The target is a G:T-mismatch repair endonuclease from Pseudomonadota: MKGQTNRFITENAVQRKLRSSMTDAEMMLWCRLRHRQLAGYKFRRQHPFMDYVLDFVCLEKKLVVEIDGGRHLENERDKVRDQHLQQAGFCVLRFWNNQVMQETEAVLVVILAALQEGEA

The starting binder is a nanobody, numbered sequentially along its chain: QVQLVESGGGLVQPGGSLRLSCAASGFDISKANMNWVRQPPGKGLEWVSGIYRPRSVKVYADSVEGRFTIIRDNDKKMVYLQMTSLKTEDTAVYYCAKDGGGGGGGGGGGGGHEGQGTQVTVSS

Backbone model:
Amino acid sequence: MKGQTNRFITENAVQRKLRSSMTDAEMMLWCRLRHRQLAGYKFRRQHPFMDYVLDFVCLEKKLVVEIDGGRHLENERDKVRDQHLQQAGFCVLRFWNNQVMQETEAVLVVILAALQEGEA
Amino acid sequence: QVQLVESGGGLVQPGGSLRLSCAASGFDISKANMNWVRQPPGKGLEWVSGIYRPRSVKVYADSVEGRFTIIRDNDKKMVYLQMTSLKTEDTAVYYCAKDGGGGGGGGGGGGGHEGQGTQVTVSS
Repeated sequence: MKGQTNRFITENAVQRKLRSSMTDAEMMLWCRLRHRQLAGYKFRRQHPFMDYVLDFVCLEKKLVVEIDGGRHLENERDKVRDQHLQQAGFCVLRFWNNQVMQETEAVLVVILAALQEGEA
Repeated sequence: QVQLVESGGGLVQPGGSLRLSCAASGFDISKANMNWVRQPPGKGLEWVSGIYRPRSVKVYADSVEGRFTIIRDNDKKMVYLQMTSLKTEDTAVYYCAKDGGGGGGGGGGGGGHEGQGTQVTVSS
């Protein structure tokens, strides 16, 4: 039993990691988004929005990219956050952690298509 | 309320074909990102394919590209996964999910669904 369980074994270590670093999936995706690598679009990471912190955002295109922490959760907080983002004009793409890790190119194709909506 | 019901699985020989169906209700599938995920025996969930708005961009995991096709029928509120050239490693329970990522809401939250799924077994 690895992966998600290991992330929560030590509460203090998990809290520090969340405050000062990225998960493996976040790092994987950031390495492909940073420095305008994806068709010249500027992404920011850990961007504040209201009471939320967005994993990645392209402000020019109002596109938010979120990586799921690995459990299937239905919760009202995610729905409320998505509603607030939608009301502010943002589009939200959400990917599975292992989708980002194992299928990074497919994730980038989806992100690029969303960035170029209306360009065709 | 969002509901996703998978069907169409079965036992098939290697090289065979199957079409999985996902009946969607409680939302407009033409305005959602739809995905297939699978859980092989003894393993975690892995993403298989998705169809993403606005241009219905179809994307596939490397292991299935060229063999599987995702199809969305907005009139019937159905999403399909046409599988061909099936291999033993395709054996898994297949789930349909709304909006990608996170495993979304199984019936309650407007996210994806992890109901019972549909079993695909590829075996000689």

The site centers on a target strand carrying Arg94, Phe95 and Trp96, and the helices that follow it. In the starting model, binder Val37 and Leu45 lie against target Trp96, while binder Trp47, Tyr52 and Val59 cover a patch that includes target Phe95, Ala106 and Val110. The nanobody's long, glycine-rich CDR3 loop runs beside the strand.

Each effect is judged from a predicted interface, so structures and outcomes alike are computed, not measured. Every candidate is made from the current lead, the best design so far.

## Candidate 1: G100S

Binder Gly100, early in CDR3, only grazes target Arg94. Here is the call for G100S: predicted binding is flat. Serine makes the same faint contact and seems to add nothing, so the starting design remains the lead.

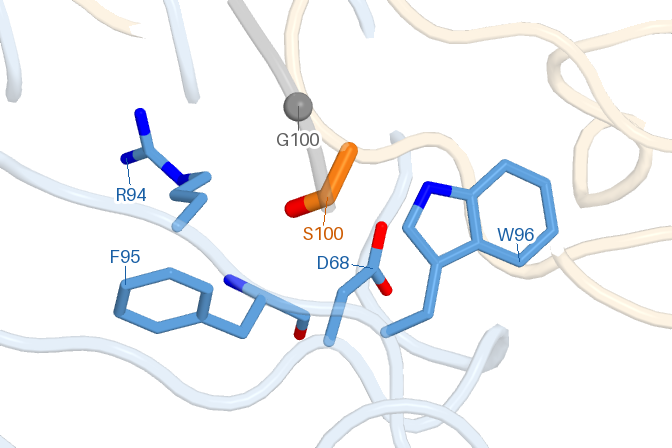
G100S, with the old residue in gray, the new one in orange, and target Asp68, Arg94, Phe95 and Trp96 in blue. Only one of the repeated predictions is pictured each time, with dashes for its possible hydrogen bonds; only those that persist from model to model count as bonds in the text.

## Candidate 2: K58I

Binder Lys58 has no stable contact with the target, though its neighbor Val59 does. The K58I form is predicted to perform far better than the current lead, and takes its place.

Isoleucine makes no stable contact either, but the pose shifts: binder Asn35 and Ala97 now meet target Trp96, and binder Pro54 reaches target Ala114. The benefit looks indirect, perhaps because a β-branched residue steadies this binder strand.

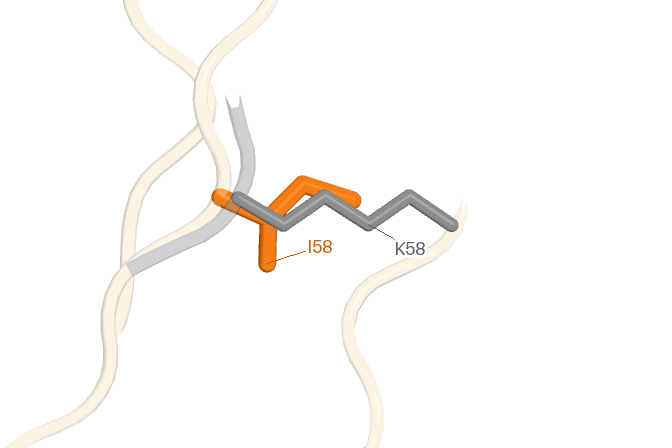
K58I, with no target residue near enough to draw.

## Candidate 3: G108V

Binder Gly108 brushes target Asp82. Here's what G108V does to this binder: it leaves predicted affinity about unchanged. Valine finds no lasting partner, and the edit is not kept.

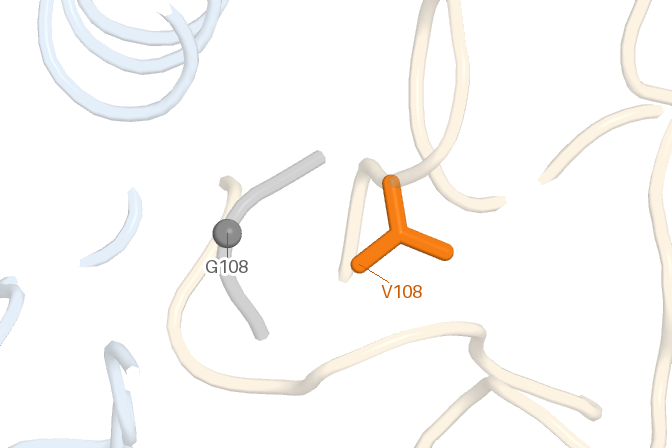
G108V, with the old binder overlaid on the new pose and no target residue in range.

## Candidate 4: G101I

Binder Gly101 lightly touches target Asp68, Arg94, Phe95 and Trp96. The call for G101I is that modelled binding is sharply down. Isoleucine rests against Trp96, but the pose moves and the other light contacts vanish. Glycine may allow a close approach or backbone shape that a side chain prevents.

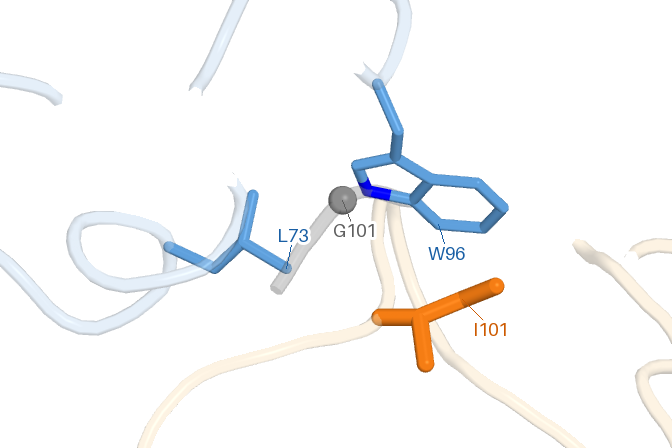
G101I near target Leu73 and Trp96, with the old binder overlaid on the new pose.

## Candidate 5: G101F

The same binder glycine, skimming the target strand, now becomes phenylalanine. This form is predicted to perform far worse than the current lead. The ring meets target Trp96 in a shifted pose, while binder Asn35 loses its contact there. An aromatic contact apparently cannot replace glycine's fit.

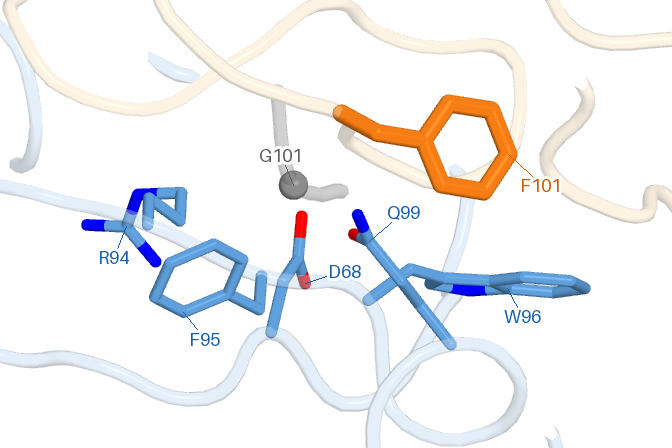
G101F with target Asp68, Arg94, Phe95, Trp96 and Gln99.

## Candidate 6: G108L

Leucine replaces binder Gly108, which has only its faint contact with target Asp82. G108L keeps computed affinity about where it was, and the lead stands. The pose shifts and leucine grazes target Trp96, probably too lightly to bury much hydrophobic surface.

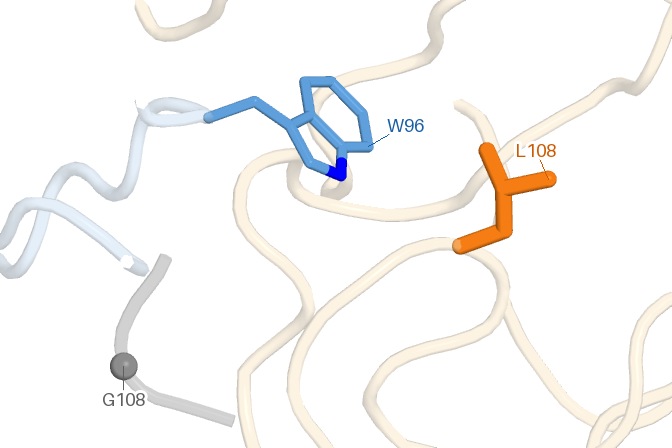
G108L near target Trp96, with the old binder superimposed on the new pose.

## Candidate 7: G112Y

Binder Gly112, at the end of the glycine run, has no regular target partner. Here is the call for G112Y: predicted binding is far down.

Tyrosine finds no partner either. As the pose shifts, binder Arg53 gains a salt bridge to target Glu117, but binder Asn35 leaves target Trp96 and binder Tyr52 loses target Phe95 and Gln99. Those central losses seem to outweigh the new charge pair.

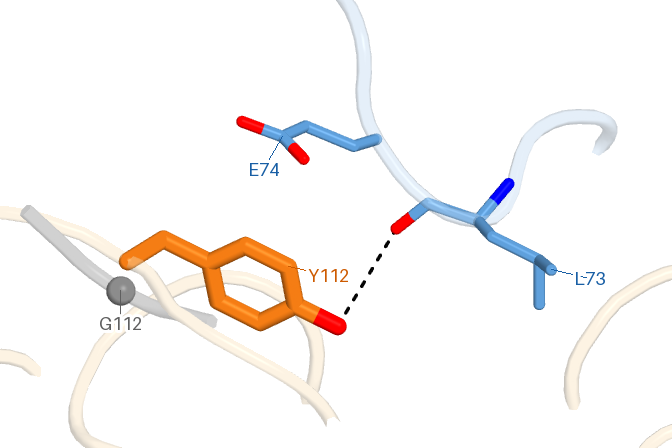
G112Y near target Leu73 and Glu74, with the old binder overlaid on the new pose.

## Candidate 8: Y52N

Binder Tyr52 lies against target Phe95 and Val110 and hydrogen-bonds to target Gln99. Against the target, the Y52N form is expected to perform far worse than the current lead. Asparagine keeps only the Val110 contact, and the binder adopts a different pose. Tyrosine probably suits this spot by combining a broad hydrophobic ring with a polar tip.

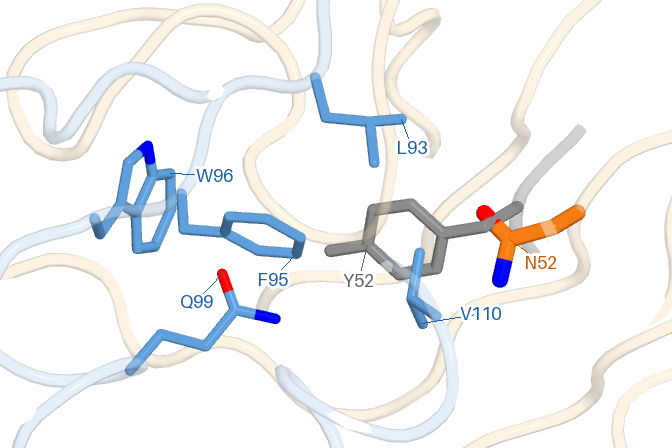
Y52N with target Leu93, Phe95, Trp96, Gln99 and Val110.

## Candidate 9: R55Q

Binder Arg55 skims target Ala113, Gln116 and Glu117. Here's what R55Q does: it lowers predicted affinity. Glutamine holds no stable contact, and the binder sits differently. Arginine's reach and positive charge near Glu117 may help orient this edge of the interface.

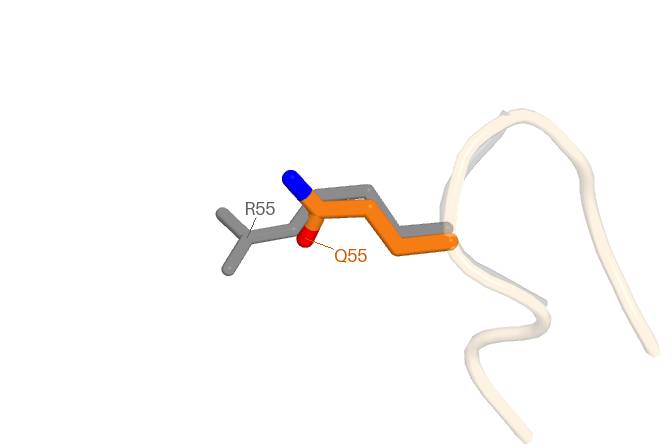
R55Q, with the old binder overlaid on the new pose and no target residue close enough to show.

## Candidate 10: N35D

Binder Asn35 rests against target Trp96. For N35D, the call is that computed binding falls steeply.

Aspartate leaves Trp96 and only brushes target Gln99. The shifted binder gains a salt bridge from its Arg53 to target Glu117, and its backbone hydrogen bond with target Asn98 passes from Leu45 to Trp47. Binder Tyr52 and Pro54 lose target Phe95 and Ala114, respectively. Since the side chain hardly changes size, the cost of burying a charge is a likely cause.

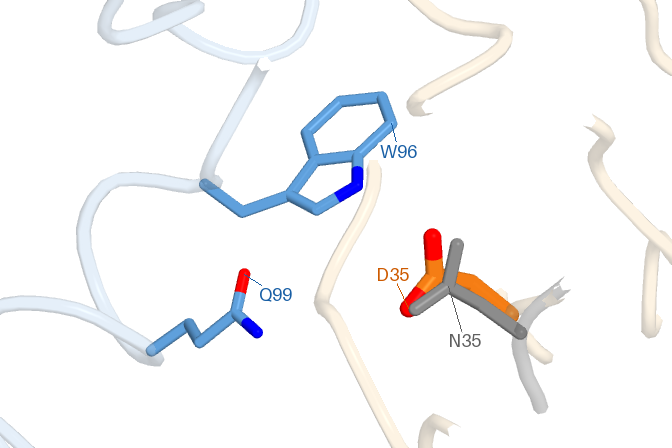
N35D with target Trp96 and Gln99.

## Candidate 11: G100L

In the current lead, binder Gly100 grazes target Arg94 and Trp96. The G100L form is predicted to perform far worse. The new leucine and binder Leu45 settle against Trp96, while binder Asn35, Trp47 and Ala97 all lose it. Bulk here seems to push the binder out of a better arrangement.

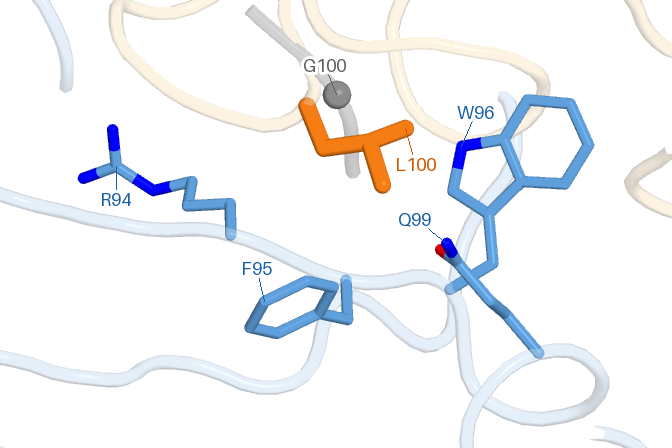
G100L with target Arg94, Phe95, Trp96 and Gln99.

## Candidate 12: G100F

Phenylalanine now replaces binder Gly100, beside target Arg94 and Trp96. G100F greatly lowers modelled affinity. The ring merely brushes target Val92. Binder Leu45 gains target Trp96, but binder Asn35, Pro54 and Val59 lose target Trp96, Ala114 and Val110, respectively. Again, a large side chain appears to unseat the binder.

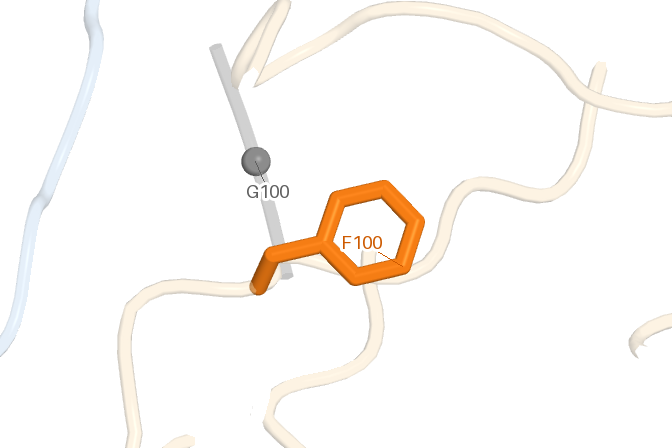
G100F, with the old binder superimposed on the new pose and no target residue in range.

## Candidate 13: G109P

Binder Gly109 has no lasting contact with the target. Here is the call for G109P: predicted binding is up. The edit joins K58I in the current lead.

The pose shifts, and proline only grazes target Arg71, which hardly explains the gain. Its ring restricts the backbone, so it may hold this flexible loop closer to a useful shape.

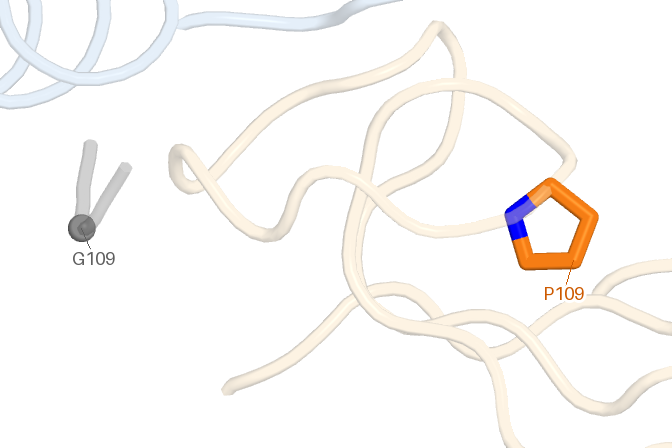
G109P, with the old binder overlaid on the new pose and no target residue near enough to draw.

## Candidate 14: D99Q

Binder Asp99 lightly touches target Arg94. The D99Q form is expected to perform far worse than the current lead.

Glutamine lies against Arg94 and hydrogen-bonds to its backbone, while binder Arg55 and Pro109 gain contacts with target Gln116 and Trp96, respectively. However, the shifted pose loses a backbone hydrogen bond from binder Gly110 to target Trp96. That loss, or removing a negative charge near Arg94, may outweigh the additions.

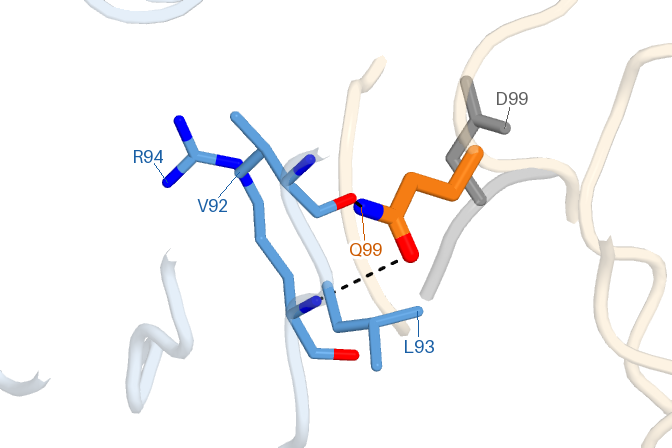
D99Q with target Val92, Leu93 and Arg94.

## Candidate 15: Y52M

Methionine replaces binder Tyr52, the partner of target Phe95, Gln99 and Val110. Here's what Y52M does: it lowers predicted affinity. The pose is different, and of those three contacts only Val110 remains. Hydrophobicity alone seems a poor substitute for tyrosine's ring and hydroxyl.

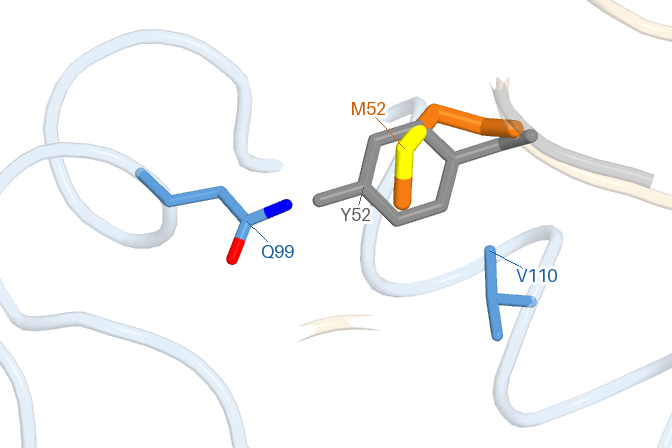
Y52M near target Gln99 and Val110, with the old binder overlaid on the new pose.

## Candidate 16: G101N

Binder Gly101 still skims target Asp68 and Arg94 through Trp96. The call for G101N is that predicted binding is sharply down. Asparagine only brushes Arg94, and the shifted binder loses the hydrogen bond between its Gly110 and target Trp96. A polar side chain seems to disturb the loop too.

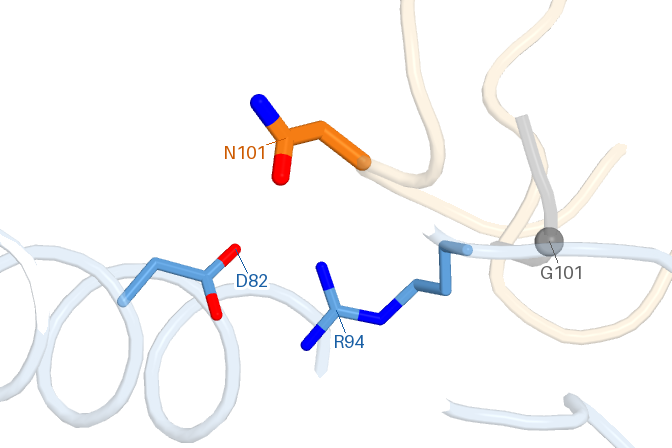
G101N near target Asp82 and Arg94, with the old binder superimposed on the new pose.

## Candidate 17: G101A

Alanine adds just a methyl group to binder Gly101, beside the same target residues. This form is predicted to perform far worse than the current lead. The pose holds and alanine sits against target Asp68 and Trp96, yet binder Gly110 again loses its hydrogen bond. This suggests that the loop depends on glycine's backbone freedom or tiny size.

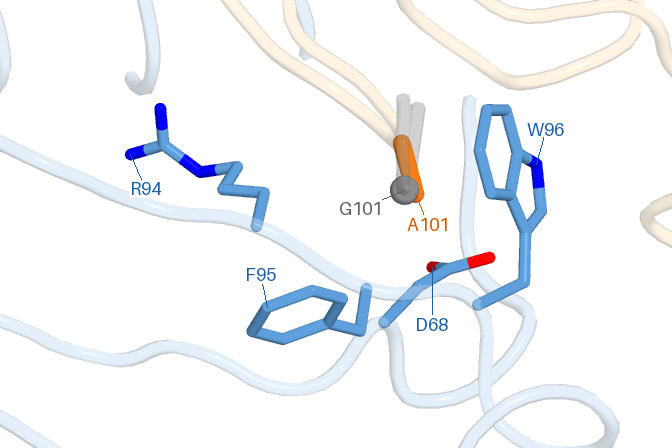
G101A with target Asp68, Arg94, Phe95 and Trp96.

## Candidate 18: G107T

Binder Gly107, in the middle of CDR3, has no stable target contact. G107T leaves computed affinity essentially unchanged and is not kept. Threonine also lacks a partner, and a new contact between binder Val57 and target Val110 brings no evident benefit.

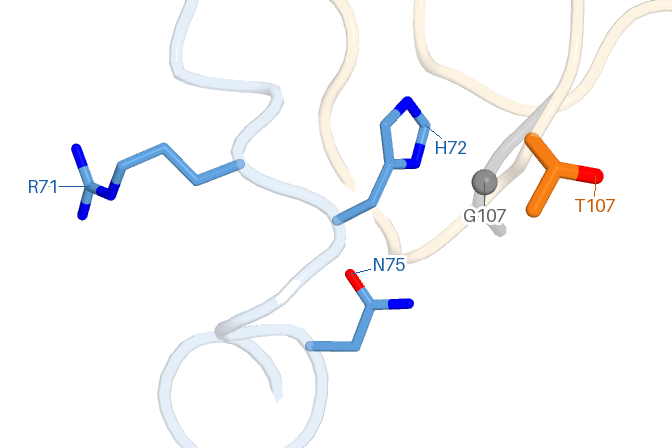
G107T with target Arg71, His72 and Asn75.

## What this target wants

The best design carries K58I and G109P, and is predicted to bind far better than the start, with a confidently modelled interface: QVQLVESGGGLVQPGGSLRLSCAASGFDISKANMNWVRQPPGKGLEWVSGIYRPRSVIVYADSVEGRFTIIRDNDKKMVYLQMTSLKTEDTAVYYCAKDGGGGGGGGGPGGGHEGQGTQVTVSS

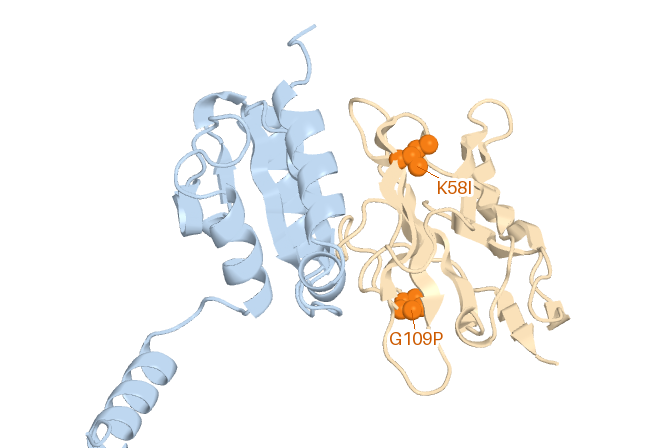
The final complex, with the target in pale blue, the binder in pale orange, and binder Ile58 and Pro109 side chains as orange spheres.

The predictions favor a binder that surrounds target Trp96 with uncharged side chains, here Asn35, Val37, Trp47 and Ala97, plus a backbone hydrogen bond from Gly110. On the neighboring hydrophobic patch, they favor nonpolar cover from binder Trp47 and Val59, and a tyrosine at 52 that reaches target Phe95, Val110 and Gln99 together. Binder Pro54 and a long, positive Arg55 suit the edge near target Glu117, while binder Leu45 and Asp62 make backbone hydrogen bonds with target Asn98 and Glu103.

Both predicted gains, isoleucine at binder position 58 and proline at 109, come with little direct contact and probably work through shape. Within CDR3, the predictions favor keeping Asp99, a small residue at 100 and glycine at 101, while 107 and 108 tolerate the edits tried without benefit. They argue against aspartate at 35, tyrosine at 112, and new contacts that come at the expense of the existing fit around target Phe95 and Trp96.